# Mutating a nanobody against a Trichoderma hydrophobin

Target, a hydrophobin from Trichoderma: MKMNMKVLILTGILTARAVAYDPCPTENQGVALCCRLVSGEVGVDCGFVVGEIANITLFEEACQEDNAVPRCCQDLVLGFGINCTDPVGLDN

Starting nanobody (VHH): QVQLQESGGGLVQPGGSLRLSCAASGSLFGNSLTGWYRQAPGKQREQVATILSDGDTFYADSVKGRFTISRDNAKNTVYLQMNSLKPEDTAVYYCNAILRYEGGRIDESWGQGTQVTVSS

Co-folded model of the target and the binder:
Amino acid sequence: MKMNMKVLILTGILTARAVAYDPCPTENQGVALCCRLVSGEVGVDCGFVVGEIANITLFEEACQEDNAVPRCCQDLVLGFGINCTDPVGLDN
Amino acid sequence: QVQLQESGGGLVQPGGSLRLSCAASGSLFGNSLTGWYRQAPGKQREQVATILSDGDTFYADSVKGRFTISRDNAKNTVYLQMNSLKPEDTAVYYCNAILRYEGGRIDESWGQGTQVTVSS
């Protein structure tokens, strides 16, 4: 166990975080999508999220209406989510 | 810019087969999604088949089991083998490529289309 300058860095991280859930905070992956299939960084049969996504549970539930999973993508092109990653809060 | 040229369309009887080709020029397919779309008169363009750079494939339900998409990386060419053709497969077939570049740029290219007609 180490209680060192890393702990002081964590203290600096104690700056108040925004209360609102930001599912897709990563630069250039800010588009929240629901995708029926996932192949690496590509989402297949994707659409924009319908409904409120105030937390990861609501995001998952919104996508489940279309038998899809939540993704954070750079863009939606012809139903494909491009350059996608997992949203914040998603447990694997 | 990627340019796409389709070929292989034509007139065929129900139950017949055609093979469409989509040749790309002046580009690399390594970071692309390439696929076939079709548009029948009075209808919206619809996805038919797509192949990803890693070889994963995805098909519209209406063509599963009858159509096969494939890629020849050496020739920068994507194929659509169409078997057991039906009159409802009659459409203009378009090749499309979505290219992903280093730095996050995304380009989209369409071919000019090739007519497939399935009729007695």

The site was a largely nonpolar surface of strands and loops, formed by the target's Leu37, Val42, Val44, Val77, Leu78, Phe80 and Ile82, with polar groups supplied by Ser39, Glu41, Gln74, Asp75 and Asn83. Numbering runs sequentially along each chain and follows no antibody scheme.

The starting nanobody met this surface with Leu33 in CDR1, with Thr50, Leu52, Asp56 and Phe58 in CDR2, and with Ile98, Arg100, Gly104, Ile106 and Glu108 in CDR3. Its framework residues Tyr37 and Trp110 both lay against target Leu78.

Nothing was measured at the bench, and all structures and changes in binding came from a model. Each design was made by mutating the best nanobody so far, called the reference, and was compared with it.

1. With R100Y/G104N, computed binding went down. In the starting binder, Arg100 formed a salt bridge with target Glu41, rested on Ile82 and hydrogen-bonded to Asn83, while the binder's Gly104 made a backbone hydrogen bond to target Gln74. The variant could not be placed reliably on the target, so there were no new contacts to explain the loss or assign it to either mutation. The starting design remained the reference.

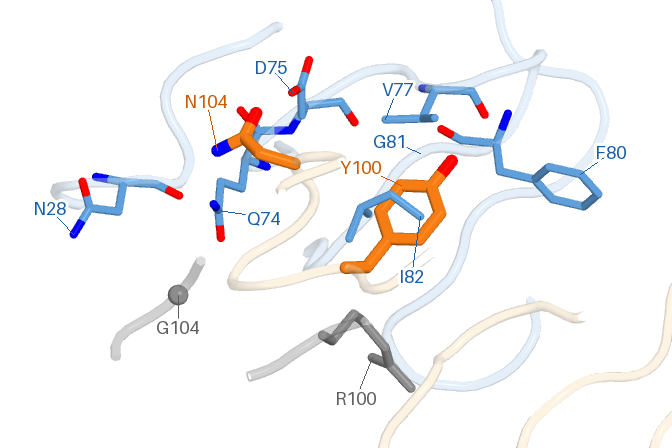
R100Y/G104N laid onto the earlier pose, with old side chains in gray, new ones in orange, and target residues including Gln74, Asp75 and Ile82 in blue. Dashes in these pictures mark polar contacts in a single prediction; a bond that most other predictions lack is treated as absent in the text.

2. L28F/R100Y sent predicted binding up and became the reference. Binder position 28 had no lasting contact with the target as either residue. Tyr100 traded the arginine's salt bridge and its bond to target Asn83 for a hydrogen bond to Glu41, and lay against Glu41, Val42 and Ile82. Binder Ile106 also gained contact with target Asp75. A ring tipped with a hydroxyl plausibly suited this spot, where an acid adjoins nonpolar side chains. In hindsight, G104N was the likelier liability in the first design.

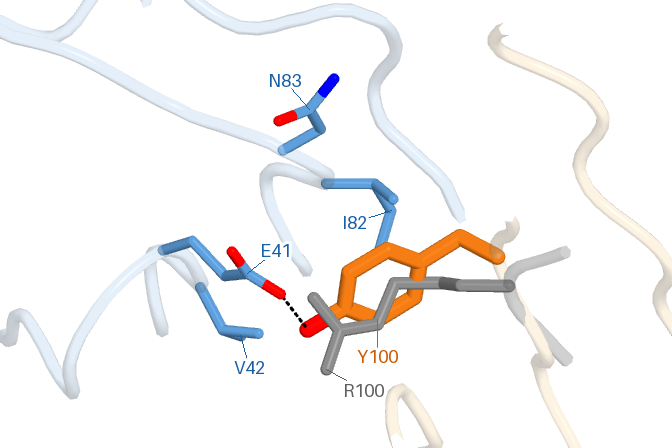
R100Y beside target Glu41, Val42, Ile82 and Asn83.

3. Computed binding went down sharply with L99V/Y100P. Binder residue 99 held no steady contact before or after, whereas Pro100 lost everything the tyrosine had made. Binder Ile106 left target Asp75, although binder Glu108 settled against target Leu78. The missing ring and proline's restricted backbone were likely causes, but an effect of Val99 on the loop could not be excluded.

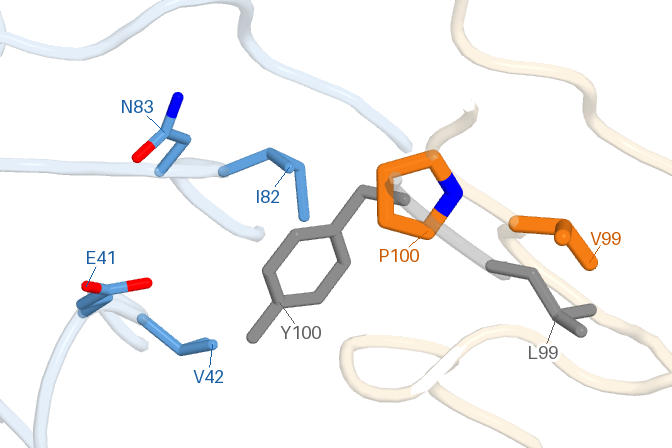
L99V/Y100P with target Glu41, Val42, Ile82 and Asn83.

4. T50W/Y100F took modelled binding a long way down. Binder Trp50 lay on target Phe80, as the threonine had. Phe100, lacking the hydroxyl, kept only target Ile82. Binder Leu33 also lost target Val42 and Ile82, while binder Asp56 closed up against target Ser39. The bulky tryptophan may have displaced its neighbours, but its cost could not be separated from that of the lost hydroxyl.

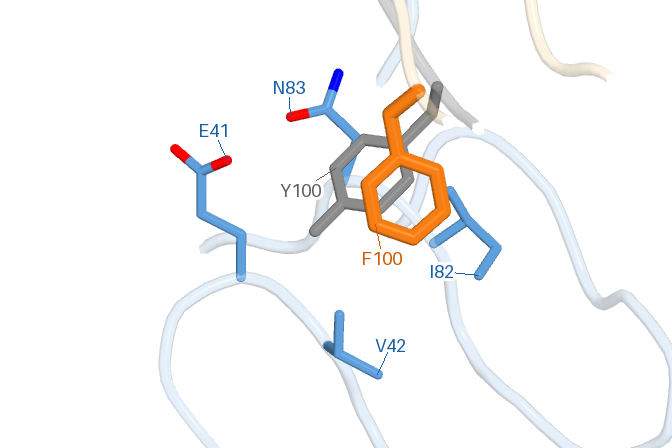
Y100F near target Glu41, Val42, Ile82 and Asn83.

5. The reversion Y100R brought predicted binding down. Arginine recovered the salt bridge to target Glu41 and leaned on Asn83, but gave up the tyrosine's packing against Val42 and Ile82. Binder Ile106 lost target Asp75 too. Because the binder kept Phe28, this comparison isolated the advantage of tyrosine over arginine and suggested that charge pairing could not replace coverage of the nonpolar patch.

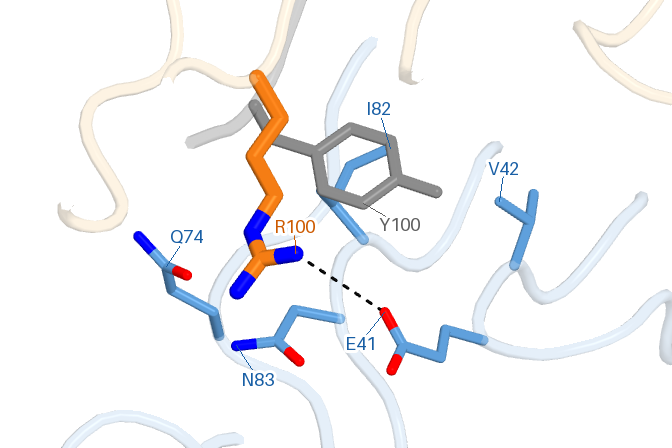
Y100R among target Glu41, Val42, Gln74, Ile82 and Asn83.

6. For Y100L, computed binding went down. Leucine reached target Ile82 but neither Glu41 nor Val42, and binder Ile106 came away from target Gln74 and Asp75. Hydrophobicity alone was apparently insufficient here, since leucine has neither the length of tyrosine nor a group that can bond to the acid.

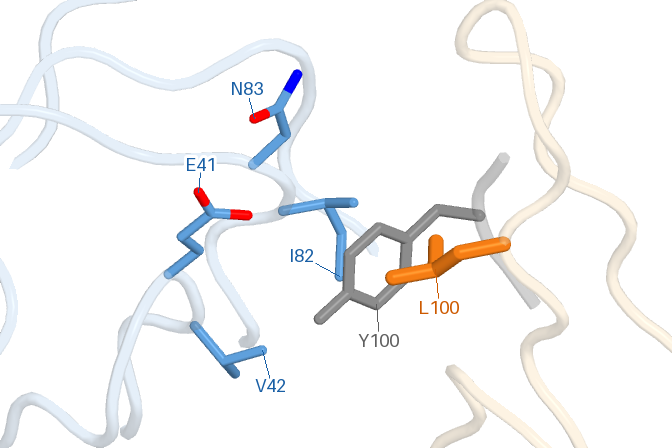
Y100L with target Glu41, Val42, Ile82 and Asn83.

7. D54L, in CDR2, moved predicted binding down. In the reference, Asp54 hydrogen-bonded to target Ser39, whereas leucine only grazed Ser39 and Gly40. The contact between binder Ile106 and target Asp75 also disappeared. The mutation seemed to give up a polar interaction without finding a nonpolar surface in return.

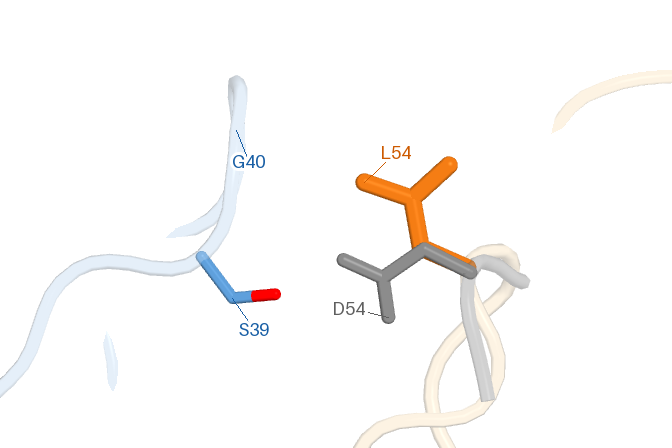
D54L beside target Ser39 and Gly40.

8. Modelled binding went down with E108F. The glutamate had been only lightly in touch with target Val77 and Leu78, and phenylalanine merely brushed Val77. Target Leu78 changed partners, gaining binder Ile98 and losing binder Tyr37. The large ring found little to cover, which may explain why a nonpolar residue did not help despite its nonpolar neighbours.

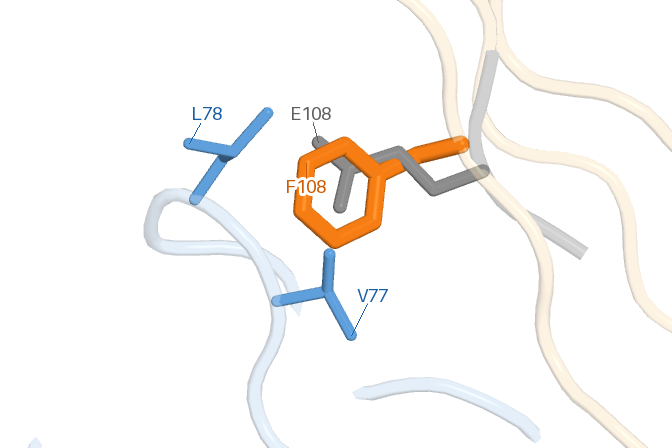
E108F next to target Val77 and Leu78.

9. With T34M/E108V, computed binding went up, and both mutations joined Phe28 and Tyr100 in the reference. Binder residue 34 made no persistent contact in either form, and Val108 skimmed target Val77 and Leu78 much as glutamate had. Target Leu78 again exchanged binder Tyr37 for Ile98, and binder Ile106 lost target Asp75. The same exchange had accompanied E108F, so the contacts did not explain the gain. A small uncharged residue may have suited this edge, or Met34 may have acted within the nanobody.

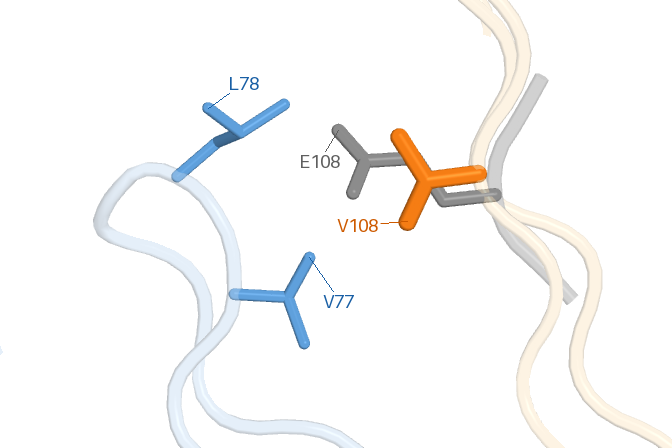
E108V next to target Val77 and Leu78.

10. T57A left predicted binding about where it was, and the mutation was not kept. Although position 57 lay between two contacting residues of CDR2, neither threonine nor alanine engaged the target steadily. Trimming the side chain therefore seemed to remove nothing the interface used.

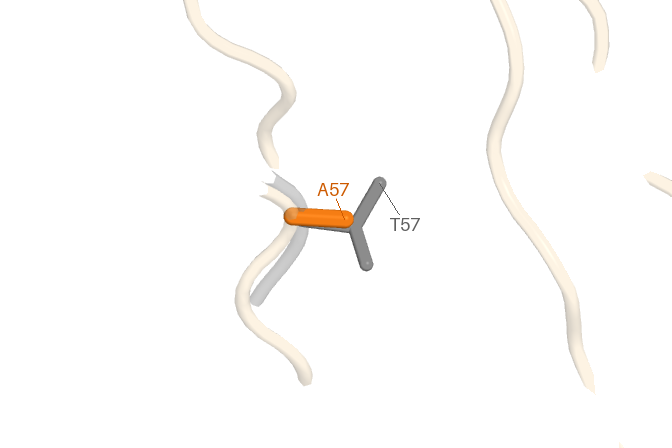
T57A, with no target residue close enough to be drawn.

11. Y100Q sent computed binding down. Glutamine retained the packing on target Ile82 but lost Val42 and Glu41, even though its amide could in principle bond to the acid. Binder Asn31 took up a hydrogen bond to target Glu41 instead. A flexible polar chain appeared to be a poor substitute for a ring that both covered the surface and positioned a donor.

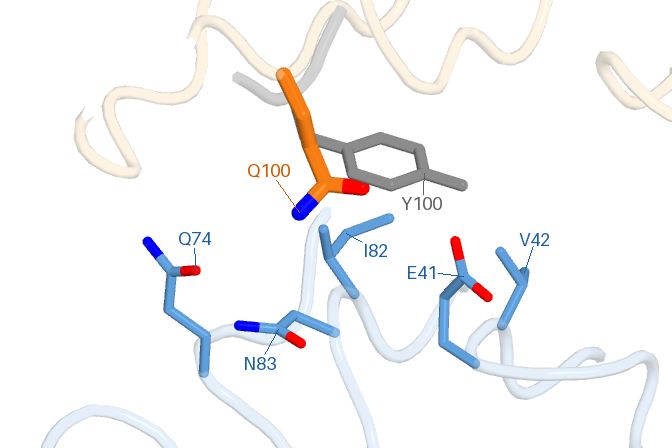
Y100Q among target Glu41, Val42, Gln74, Ile82 and Asn83.

12. Modelled binding held roughly level with D56T/R105S, so the reference stood. Binder Asp56 had hydrogen-bonded to target Ser39, which threonine only brushed. Binder position 105 stayed at the fringe of target Gln74 as either arginine or serine. Unless the two mutations offset each other, both that hydrogen bond and the positive charge were dispensable.

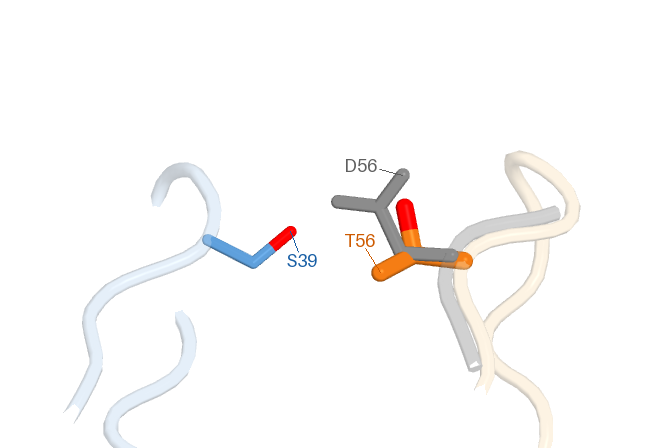
D56T beside target Ser39.

13. N31R/L52N brought predicted binding down. Binder Arg31 turned a glancing contact with target Glu41 into packing and a salt bridge. Binder Asn52, however, lost the leucine's hold on target Val42 and scarcely reached Ser39. Binder Leu33 also left target Val42, binder Phe58 shifted from target Leu37 to Ser39, and binder Ile98 gained target Ile82. Uncovering the valine probably cost more than the new charge pair returned, though neither mutation was tested alone.

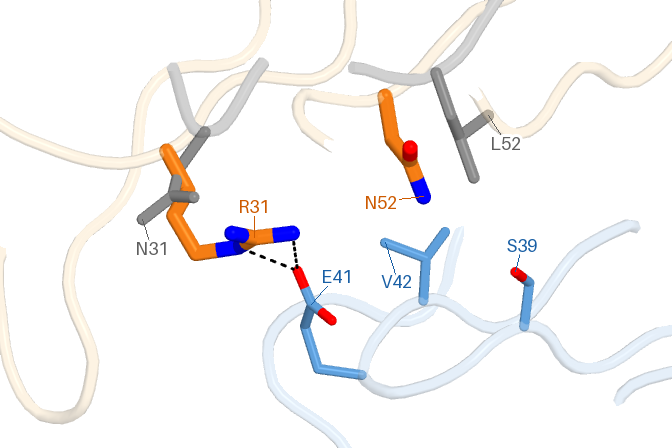
N31R/L52N with target Ser39, Glu41 and Val42.

14. After F58V, computed binding was essentially unchanged, and the reference kept Phe58. The ring had spanned target Leu37 and Val44, while valine reached only Val44. Elsewhere, binder Tyr37 regained target Leu78. Either the lost contact was worth little or the recovered one compensated for it.

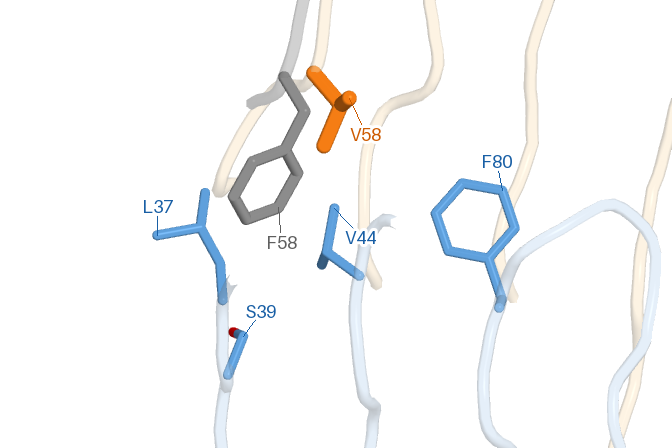
F58V near target Leu37, Ser39, Val44 and Phe80.

15. Predicted binding went down with N96L/G104A. Binder Leu96 packed against target Leu78, which asparagine had only grazed, and binder Ala104 preserved the backbone hydrogen bond to target Gln74. Binder Asn31 gained a bond to target Glu41, but binder Ile98 lost target Leu78 and binder Leu33 lost target Val42. Leucine may simply have displaced an existing contact. Both designs that replaced Gly104 also fared worse, hinting that the loop needed glycine's backbone freedom, although each carried a second mutation.

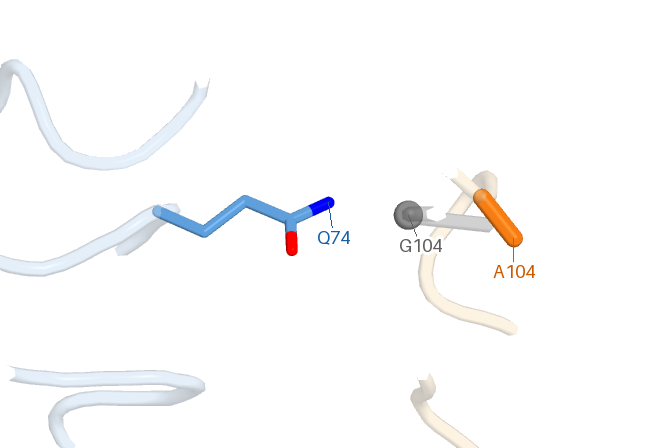
G104A beside target Gln74.

16. T50R/I98V drove computed binding far down. Binder Arg50 still lay on target Phe80, and binder Val98 kept target Val77 while losing Leu78. That modest change in contacts hardly accounted for so large a drop. Placing a long, charged side chain against a nonpolar surface may have added to the cost. As with T50W, a bulky residue at binder position 50 accompanied a large loss without being isolated as its cause.

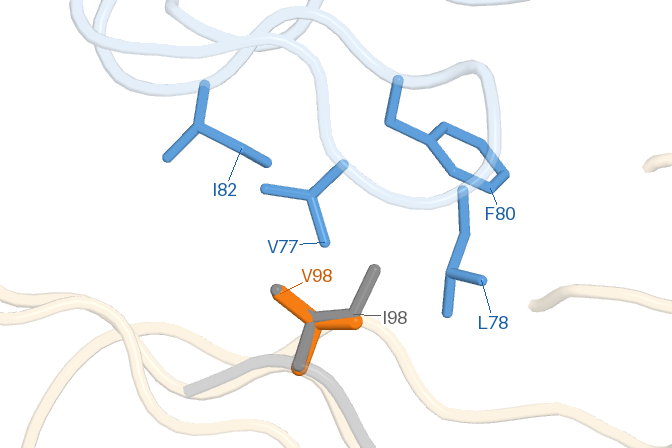
I98V among target Val77, Leu78, Phe80 and Ile82.

17. With the double reversion Y100R/V108E, modelled binding went down steeply. Arg100 again paired with target Glu41 and rested on Asn83, abandoning Val42 and Ile82. Binder Glu108 packed against target Leu78 more closely than valine had, binder Tyr37 returned to that leucine, and binder Ile98 gained target Ile82. The loss exceeded that of Y100R alone in the earlier reference, suggesting that Val108 mattered, perhaps because it spared a carboxylate from lying against a nonpolar side chain.

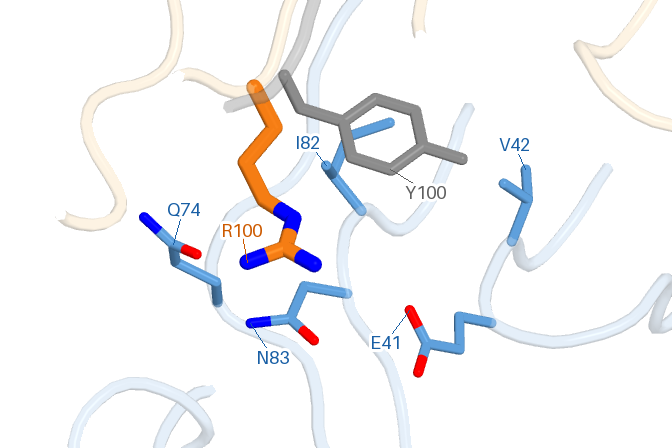
Y100R with target Glu41, Val42, Gln74, Ile82 and Asn83.

18. Y101N moved computed binding up and was carried into the reference. Binder Tyr101 had made no stable contact, whereas Asn101 formed a backbone hydrogen bond to target Asn83. Binder Tyr37 also regained target Leu78. This single mutation earned the credit, though the involvement of the backbone suggested that it worked by letting CDR3 settle differently, and other small residues were not tried.

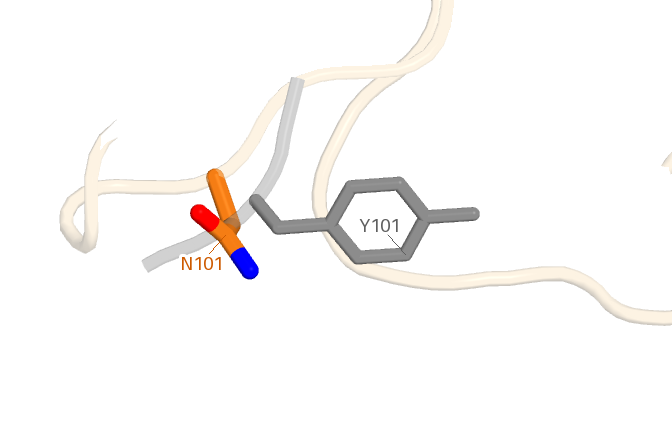
Y101N, with no target residue close enough to be drawn.

The best design overall was the one from step 18, carrying L28F/T34M/R100Y/Y101N/E108V. Its predicted binding was far above that of the starting nanobody, and its interface was modelled with confidence.

Final nanobody: QVQLQESGGGLVQPGGSLRLSCAASGSFFGNSLMGWYRQAPGKQREQVATILSDGDTFYADSVKGRFTISRDNAKNTVYLQMNSLKPEDTAVYYCNAILYNEGGRIDVSWGQGTQVTVSS

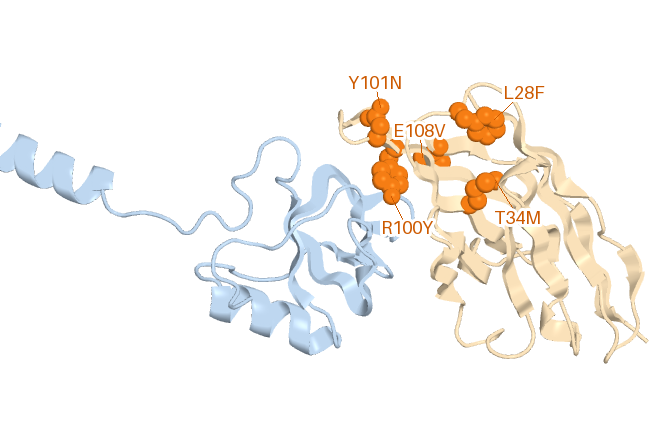
The whole final complex, with the target in pale blue, the binder in pale orange and the side chains that differ from the start as orange spheres.

Taken together, the predictions favored a binder that covered the target's nonpolar surface and made hydrogen bonds to the polar groups beside it. The clearest preference was for tyrosine at binder position 100, bonding to target Glu41 while covering Val42 and Ile82. Arginine, leucine and glutamine each did worse as single mutations. In the rest of the nonpolar interface, binder Leu33 and Leu52 covered target Val42, binder Leu33 and Thr50 met target Phe80, binder Tyr37, Ile98 and Trp110 gathered around target Leu78, and binder Ile106 lay on target Ile82.

The predictions also favored the binder's Asn101 near target Asn83 and its Asp54 near target Ser39. Less certainly, they favored glycine at binder position 104 and a small nonpolar residue at 108, while positions 56, 57, 58 and 105 tolerated the substitutions tried. They argued against leucine at 54 and phenylalanine at 108 and, on the evidence of paired mutations only, against bulk at 50, a polar residue at 52, a shorter side chain at 98 and proline at 100. A salt bridge to target Glu41 never improved predicted binding in the designs that gained one, all of which gave up packing on target Val42.